A valine on a strand of the target offers a partner two things to hold: a greasy side chain and a backbone available for hydrogen bonding. The target is a VapC family toxin from a type II toxin-antitoxin system of Thermoproteota, possibly just one domain of it, and the binder is a nanobody. Every structure and binding effect described here is predicted by computer, not measured.

Target: MFTVVEYPPSLKYVPEVIYPTKRDYALAIKWQVMLRKRGSPLPAVDLLIAAIAFNRGMELVTLDKHFEAVKQVEPQLRIVNRV

Starting nanobody: QVQLVESGGGLVQAGDSLRLSCAASGRTDSIVMMAWFRQAPGKEREFVAAISWRRDSAYYADSVRGRFTISKDNAKNTVNLRMNSLKSEDTAIYYCAAARKYIRGLFTPEELYSYWGQGTQVTVSS

The predicted pose of the binder on its target:
């Protein structure tokens, strides 16, 4: 089991490439199906990034309002959008 | 569509300082993070420094911490990299990058950055 290395602001940048898992892709697809039914689909890459953040219990930082549509189908997605 | 243009590269001696600039234009209102990456000959592109557009938080690769300073001017949509105590190992093409989204704590992967400049060459001779 790999422990995820946290990147504090002043400490280290241990390279860990983000690899989407099958679970991340499946969730992004599930969200896109739901969003299309609501008339608010998102770019696939954006949904995958949101799914990666959600599955890891992490926060998505963005000012793009289209991610609010994802919160309507996944209210526990954490979005930080303070300017 | 965001356009990034780097400037300020050049040839300098080891121990010198240099300041790189990156001007952002176009639809910049949704940018949340800007960063510098570099690619030395024969190596993969690597993270150098990043700055949060909103929180003034700066982040540095270990190899440059204490020598490089990233800063921003939100009014001009520019990011600067002041590079002090340059070493031959700092020789690289330096790229400016911008992101509209990132996952908190995971800002170093280049895949998070949607917009890139064409790069500026920095050469540090002995």
């Amino acid at each position: 089991m790999f422990t995820v290395v946290e990147y504090p602001p002043s400490l280290k940048y241990v390279p860990e490439v983000i690899y989407p898992t099958k679970r991340d892709y499946a969730l992004a697809i599930k969200w896109q199906v739901m969003l299309r039914k609501r008339g608010s689909p998102l770019p696939a890459v954006d949904l995958l990034i949101a799914a990666i953040a959600f599955n890891r219990g992490m926060e998505l930082v963005t000012l793009d309002k289209h991610f609010e549509a994802v919160k309507q189908v996944e209210p526990q997605l954490r979005i930080v959008n303070r300017v | 569509q965001v356009q990034l243009v780097e400037s300020g590269g050049g040839l300098v001696q080891a121990g010198d300082s240099l300041r790189l600039s990156c001007a952002a234009s176009g639809r910049t209102d949704s940018i949340v993070m800007m960063a510098w990456f570099r690619q030395a000959p024969g190596k993969e592109r690597e993270f150098v420094a990043a700055i949060s557009w909103r929180r003034d938080s700066a982040y540095y690769a270990d190899s440059v911490r204490g020598r490089f300073t990233i800063s921003k001017d939100n009014a001009k949509n520019t990011v600067n990299l002041r590079m002090n105590s340059l070493k031959s190992e700092d020789t690289a093409i330096y790229y400016c990058a911008a992101a509209r989204k990132y996952i908190r704590g995971l800002f170093t992967p280049e895949e998070l950055y949607s917009y890139w400049g064409q790069g500026t060459q920095v050469t540090v001779s002995s």

Numbering is sequential along each chain, not by an antibody scheme. The valine is the target's Val61, whose backbone pairs with the binder's Tyr102 in CDR3, the loop spanning all the positions from 100 to 112 that we meet. Each round mutates the best design so far, called the reference.

Problem: The binder's Phe107 rests on the target's Tyr7. What does adding a hydroxyl with F107Y do?

Solution: The variant is predicted to bind far better and becomes the reference. The pose shifts, and Tyr107 lies against the target's Thr3, Val5 and Tyr13, with a backbone hydrogen bond to Thr3. That bond does not use the hydroxyl, so the benefit may come from how the whole loop settles.

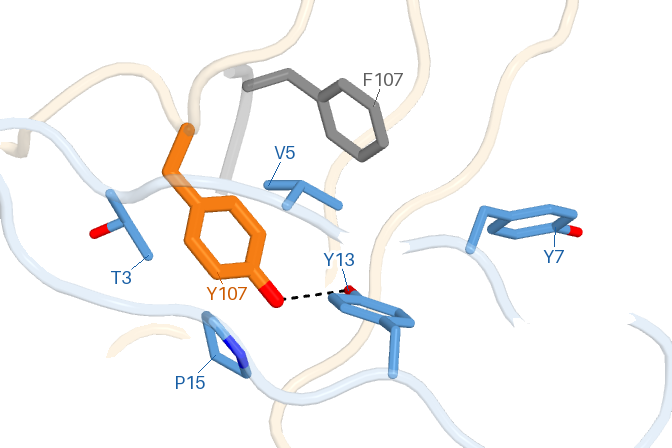
F107Y near the target's Thr3, Val5, Tyr7 and Tyr13, with the old side chain gray, the new one orange and target residues blue. The close-ups each come from a single predicted structure, whose polar contacts are dashed; only those that persist from model to model count as bonds in the text.

Problem: How does CDR3 respond to two smaller residues, R104N and L106G?

Solution: It scores below the reference, which stays. Asn104 still hydrogen-bonds to the target's Glu59, but lacks the arginine's salt bridge there and its packing on Val61. Gly106 gives up the leucine's contacts with the target's Val4 and Met58, and the pose moves. Either loss could account for the drop.

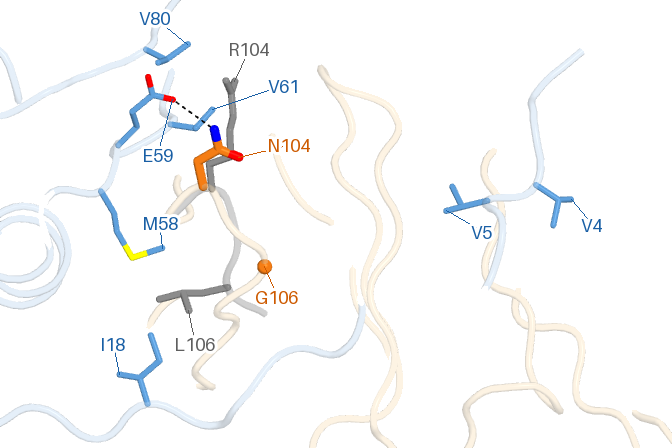
R104N and L106G with the target's Val4, Met58, Glu59 and Val61.

Problem: What follows from Y102N, I103Q and L112V together?

Solution: Binding is much less likely, by the model, and no reliable pose emerges. In the reference, Ile103 sits among the target's Ile49, Ile52, Ala53 and Met58, Tyr102 covers Val61, and Leu112 touches Phe2 and Ile49. Polar amides and a shorter valine plausibly serve these oily surfaces poorly, though their effects cannot be separated.

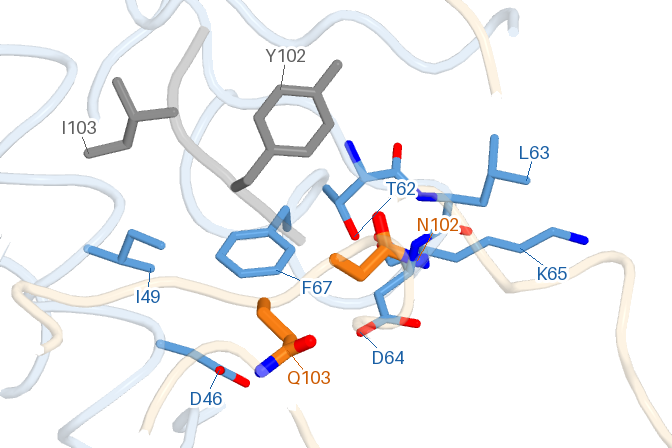
I103Q and Y102N, overlaid on the earlier pose, near the target's Asp46, Ile49 and Phe67.

Problem: Now take Y102W, L106A and P109D. How does the loop fare?

Solution: It scores far below the reference, with no dependable placement. The mutations enlarge the ring on the target's Val61, trim the leucine on Val4 and Met58, and put a charge where proline meets Met1 and Phe2. Lost nonpolar contact and a less rigid loop are both possible causes.

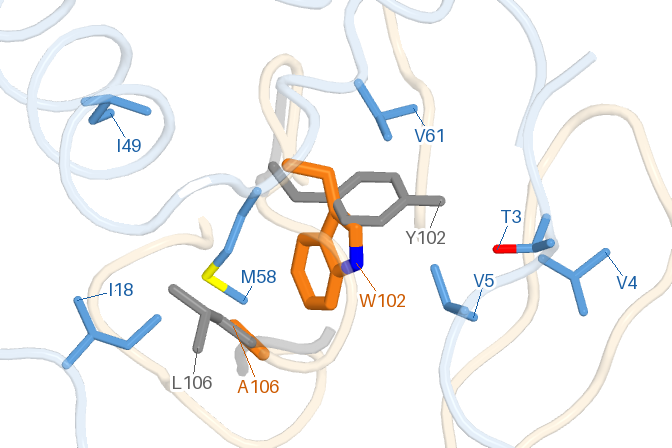
Y102W and L106A with the target's Val4, Met58 and Val61.

Problem: What about A58T in the binder's CDR2, with T108G and L112F in CDR3?

Solution: The trio is expected to help, and all three are carried forward. Binder position 58 has no lasting target contact before or after. Gly108 grazes the target's Lys12, Tyr13 and Val14, where threonine held nothing, and Phe112 keeps the leucine's contact with Ile49 but leaves Phe2. The pose shifts, perhaps helped by glycine's flexibility, but no single mutation can claim the gain.

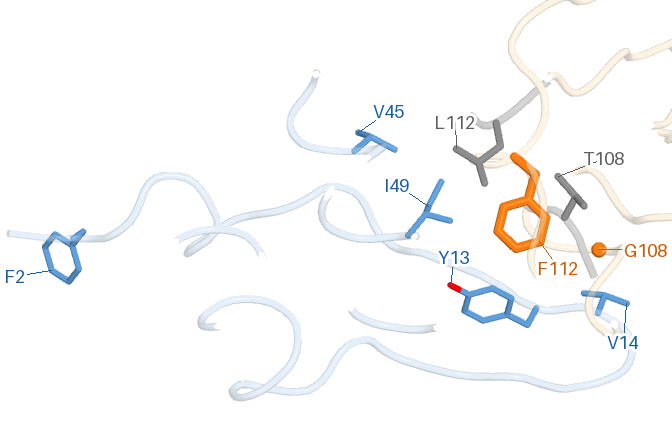
L112F and T108G with the target's Phe2, Tyr13, Val14 and Ile49.

Problem: The binder's Tyr102 and Arg104 pair backbones with the target's Val61 and Glu59. What happens with Y102W and R104N?

Solution: The variant is predicted to bind far worse, and its pose is too uncertain to read. Backbone bonds can in principle survive a side-chain swap, but asparagine cannot replace the salt bridge to Glu59, and tryptophan may sit differently on Val61.

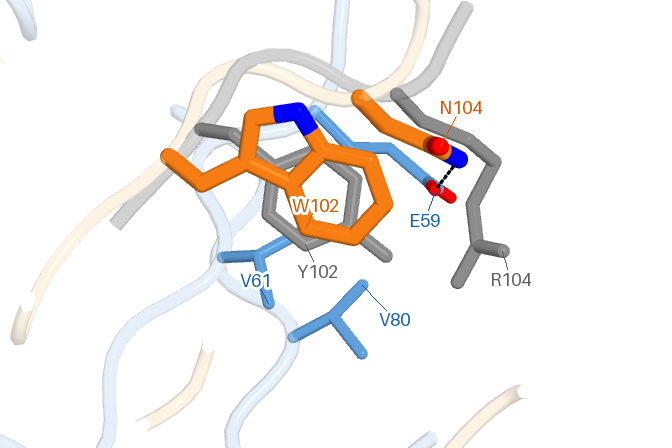
R104N and Y102W with the target's Glu59, Val61 and Val80.

Problem: Consider V32I and M34V in CDR1, with E111V in CDR3. What is their effect?

Solution: This design scores above the reference and replaces it. The binder's Ile32 lies on the target's Val61 and Leu63, where valine met Thr62 and Leu63, while binder position 34 stays out of steady contact. Position 111 trades a glutamate against the target's Leu11 for a valine against Ile49, and Pro109 and Phe112 both gain the target's Ile18. A better match of nonpolar surfaces is a reasonable reading.

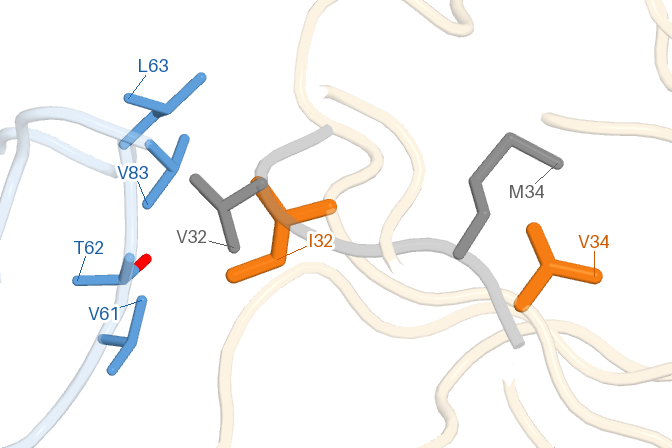
V32I and M34V with the target's Val61, Thr62 and Leu63.

Problem: Next come R54E in CDR2 and V111I in CDR3. What do a reversed charge and an extra carbon do?

Solution: Together they make binding more likely, by the model, and both are kept. Ile111 reaches the target's Val45 as well as Ile49. The binder's Glu54 lies on the target's Val61 and Val83, where arginine met Leu63 and Val83, and the binder's Ile32 and Trp53 also gain Val83. Glu54 makes no salt bridge, so broader packing seems the simpler explanation.

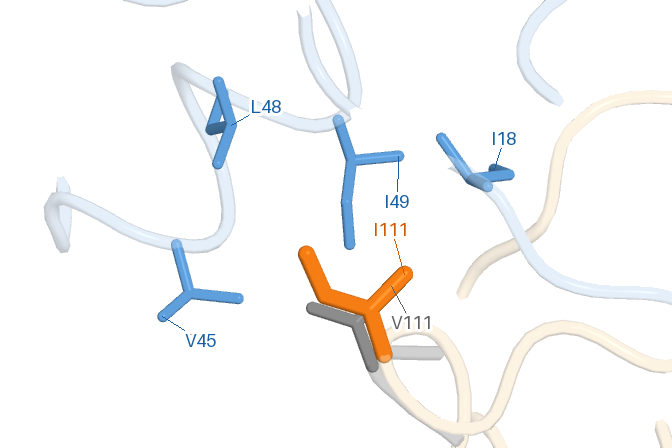
V111I with the target's Ile18, Val45, Leu48 and Ile49.

Problem: How do D29M in CDR1 and K101Y and G108R in CDR3 compare with the reference?

Solution: They are expected to hurt and are dropped. Tyr101 replaces the lysine's salt bridge to the target's Asp46 with a hydrogen bond, keeps Ile49 and Phe67, and adds Leu60. Arg108 swaps glycine's backbone hydrogen bond to the target's Glu16 for a salt bridge, and Arg100 gains one to Asp46. Binder position 29 only brushes the target's Leu63 either way. The interface looks richer, so the contacts do not explain the decline.

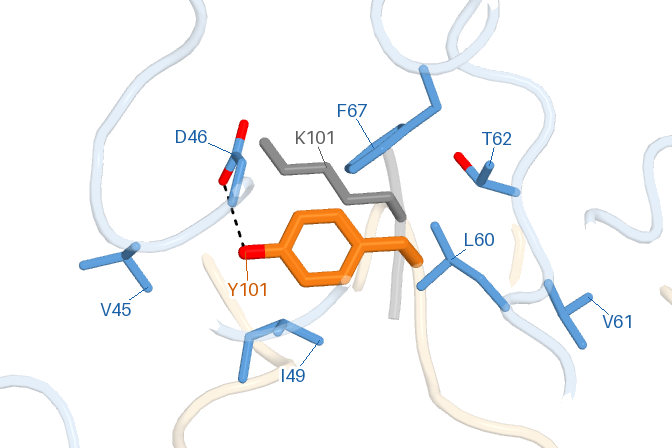
K101Y with the target's Asp46, Ile49, Leu60 and Phe67.

Problem: What if Y102W is paired with S30P in CDR1?

Solution: The pair scores far below the reference. Trp102 retains both the backbone bond and the packing at the target's Val61, while the binder's Pro30 loses serine's faint touch on the target's Asp64. Elsewhere, the binder's Ile32, Pro109 and Phe112 let go of the target's Val83, Glu16 and Ile18 respectively, and Arg104 comes near the like-charged target Arg82. Either mutation could be unsettling its neighbours.

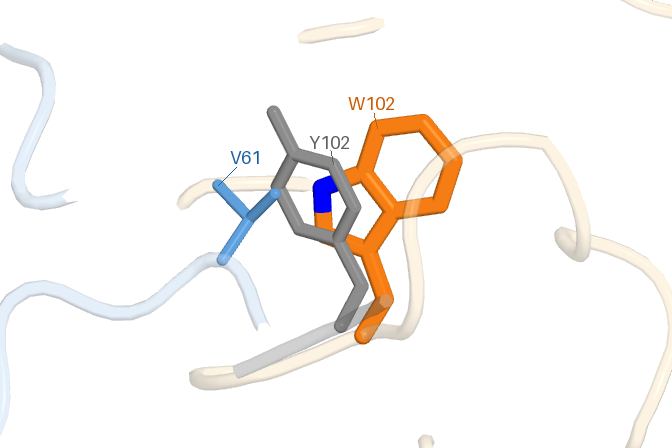
Y102W with the target's Val61.

Problem: How do the polar residues of Y102E and L106Q suit this site?

Solution: Binding is predicted to be far worse, without a trustworthy pose. In the reference, Tyr102 covers the target's Val61 and Leu106 covers Ile18 and Met58. A carboxylate and an amide would probably give up water there and get little in return.

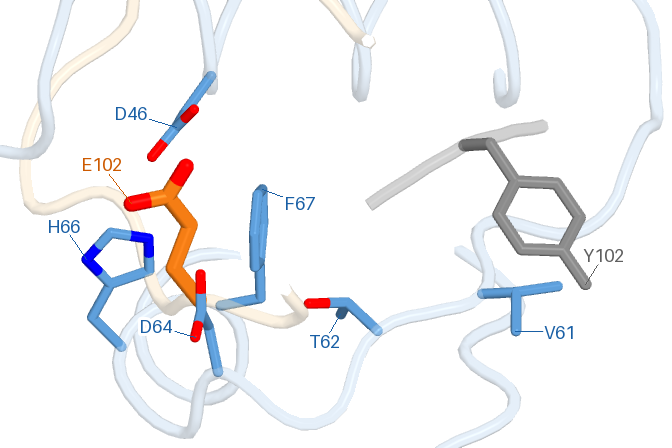
Y102E, overlaid on the earlier pose, near the target's Val61, Thr62 and Asp64.

Problem: The binder's Tyr107 now only skims the target's Glu16. What does Y107R do beside that acid?

Solution: This one mutation makes binding far less likely, by the model, and leaves no convincing pose. So light a contact cannot explain it. The tyrosine may instead support the shape of CDR3.

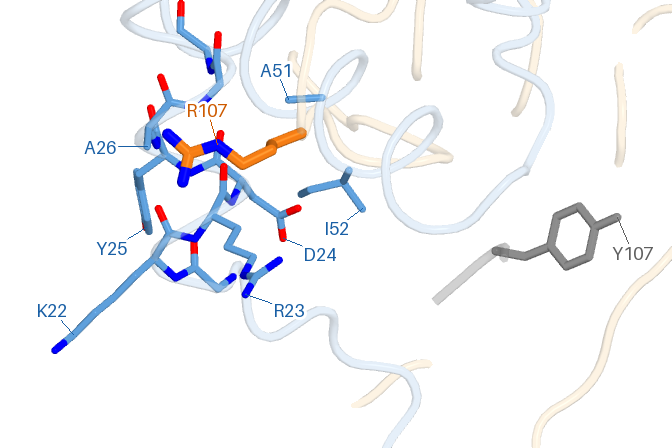
Y107R, overlaid on the earlier pose, near the target's Arg23, Asp24 and Tyr25.

Problem: Where do the binder mutations I32L, R100D and Y102V lead?

Solution: They land far below the reference, and the complex cannot be placed with confidence. Arg100 has a salt bridge to the target's Asp64 and a hydrogen bond to Thr62, so aspartate there would set acid against acid. The other two mutations reshape side chains lying on the target's Val61 and may share the blame.

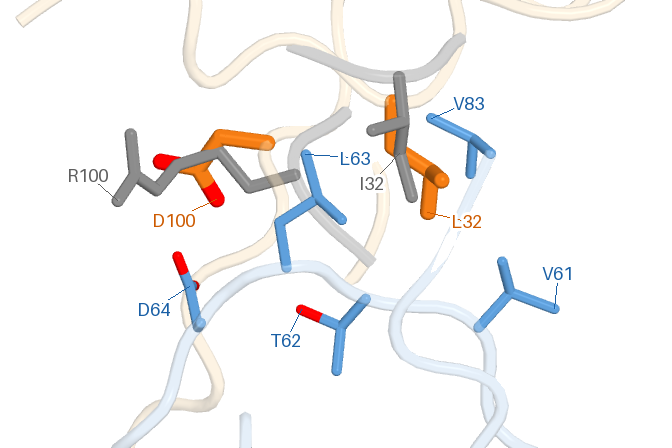
I32L and R100D, overlaid on the earlier pose, with the target's Val61, Thr62, Leu63 and Asp64.

Problem: E54R and I111E restore two of the binder's starting residues. What is the result?

Solution: The reversal is expected to hurt, so the reference stands. Glu111 leaves the target's Val45 and Ile49 for Phe2 and a hydrogen bond to the backbone of Met1. The binder's Arg54 keeps the target's Val83 but loses Val61, and the binder's Trp53 and Phe112 lose contacts too. This fits the earlier suggestion that packing here matters, without isolating either position.

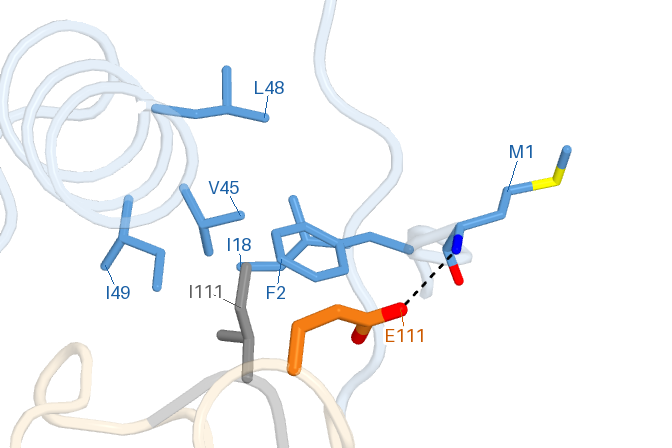
I111E with the target's Met1, Phe2, Val45 and Ile49.

Problem: How does CDR3 take the larger side chains of Y107W and G108H?

Solution: The variant is predicted to bind far worse, with no settled pose. In the reference, Tyr107 skims the target's Glu16 and Gly108 hydrogen-bonds to it through the backbone. Added bulk might disturb this stretch of loop, although the tryptophan is still aromatic.

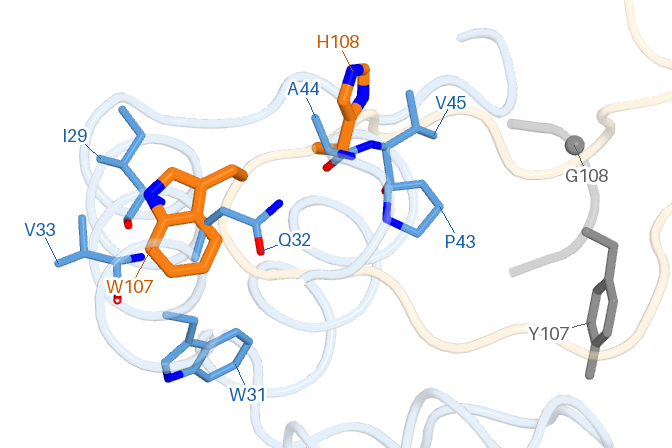
Y107W and G108H, overlaid on the earlier pose, near the target's Trp31, Gln32 and Val33.

Problem: Y102V and L106V put a small nonpolar residue at both positions. How does that score?

Solution: It scores far below the reference and yields no reliable pose. Valine is shorter than either original and branches next to the backbone, so it may fail to cover the target's Val61 from position 102, or Ile18 and Met58 from position 106. Being hydrophobic is apparently not enough.

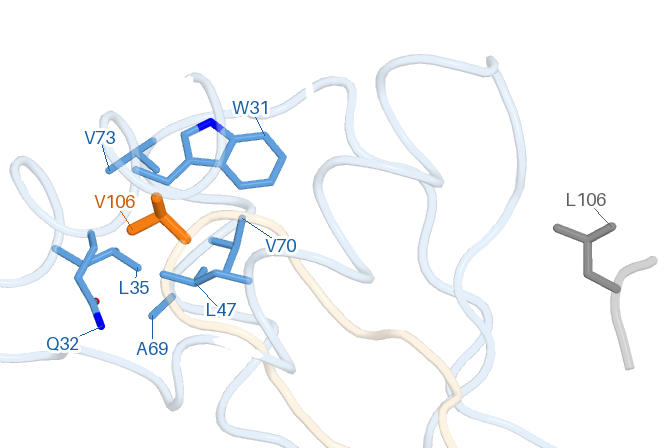
L106V, overlaid on the earlier pose, near the target's Trp31, Leu35 and Leu47.

The best design overall is the one made with R54E and V111I. It has a confidently modelled interface and is predicted to bind far better than the start, from which it differs by V32I, M34V, R54E, A58T, F107Y, T108G, E111I and L112F.

Final nanobody: QVQLVESGGGLVQAGDSLRLSCAASGRTDSIIMVAWFRQAPGKEREFVAAISWERDSTYYADSVRGRFTISKDNAKNTVNLRMNSLKSEDTAIYYCAAARKYIRGLYGPEIFYSYWGQGTQVTVSS

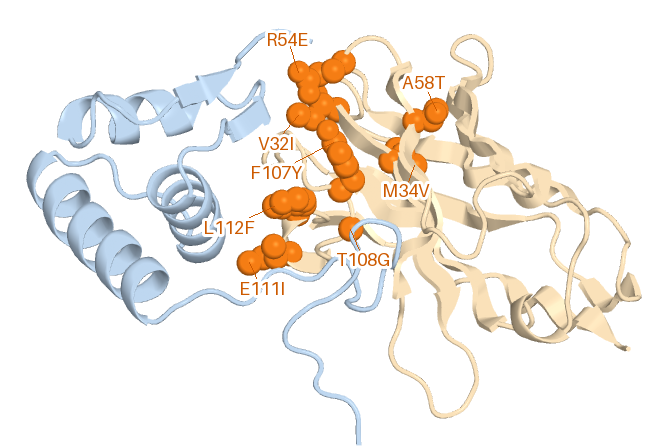
The final complex, with the target pale blue, the binder pale orange and side chains that differ from the start as orange spheres.

So what does this target want? The predictions favor a CDR3 that pairs its backbone with the target's Glu59 and Val61 through Arg104 and Tyr102. They favor positive side chains at binder positions 100, 101 and 104, facing the target's Asp64, Asp46 and Glu59. They also favor substantial nonpolar ones at 103, 106, 111 and 112, covering the target's Ile18, Val45, Ile49, Ile52 and Met58, with the binder's Ile32, Trp53 and Glu54 gathered around the target's Val83.

Tyrosine at binder position 107 has the most direct support, scoring far above both phenylalanine and arginine in single mutations, and glycine is favored beside it at 108. The predictions argue against replacing Tyr102 or Leu106, since every such variant scores lower, although neither is ever changed alone. They also discourage polar or shortened side chains on the oily patch, and trading away the binder's positive charges opposite the target's acids.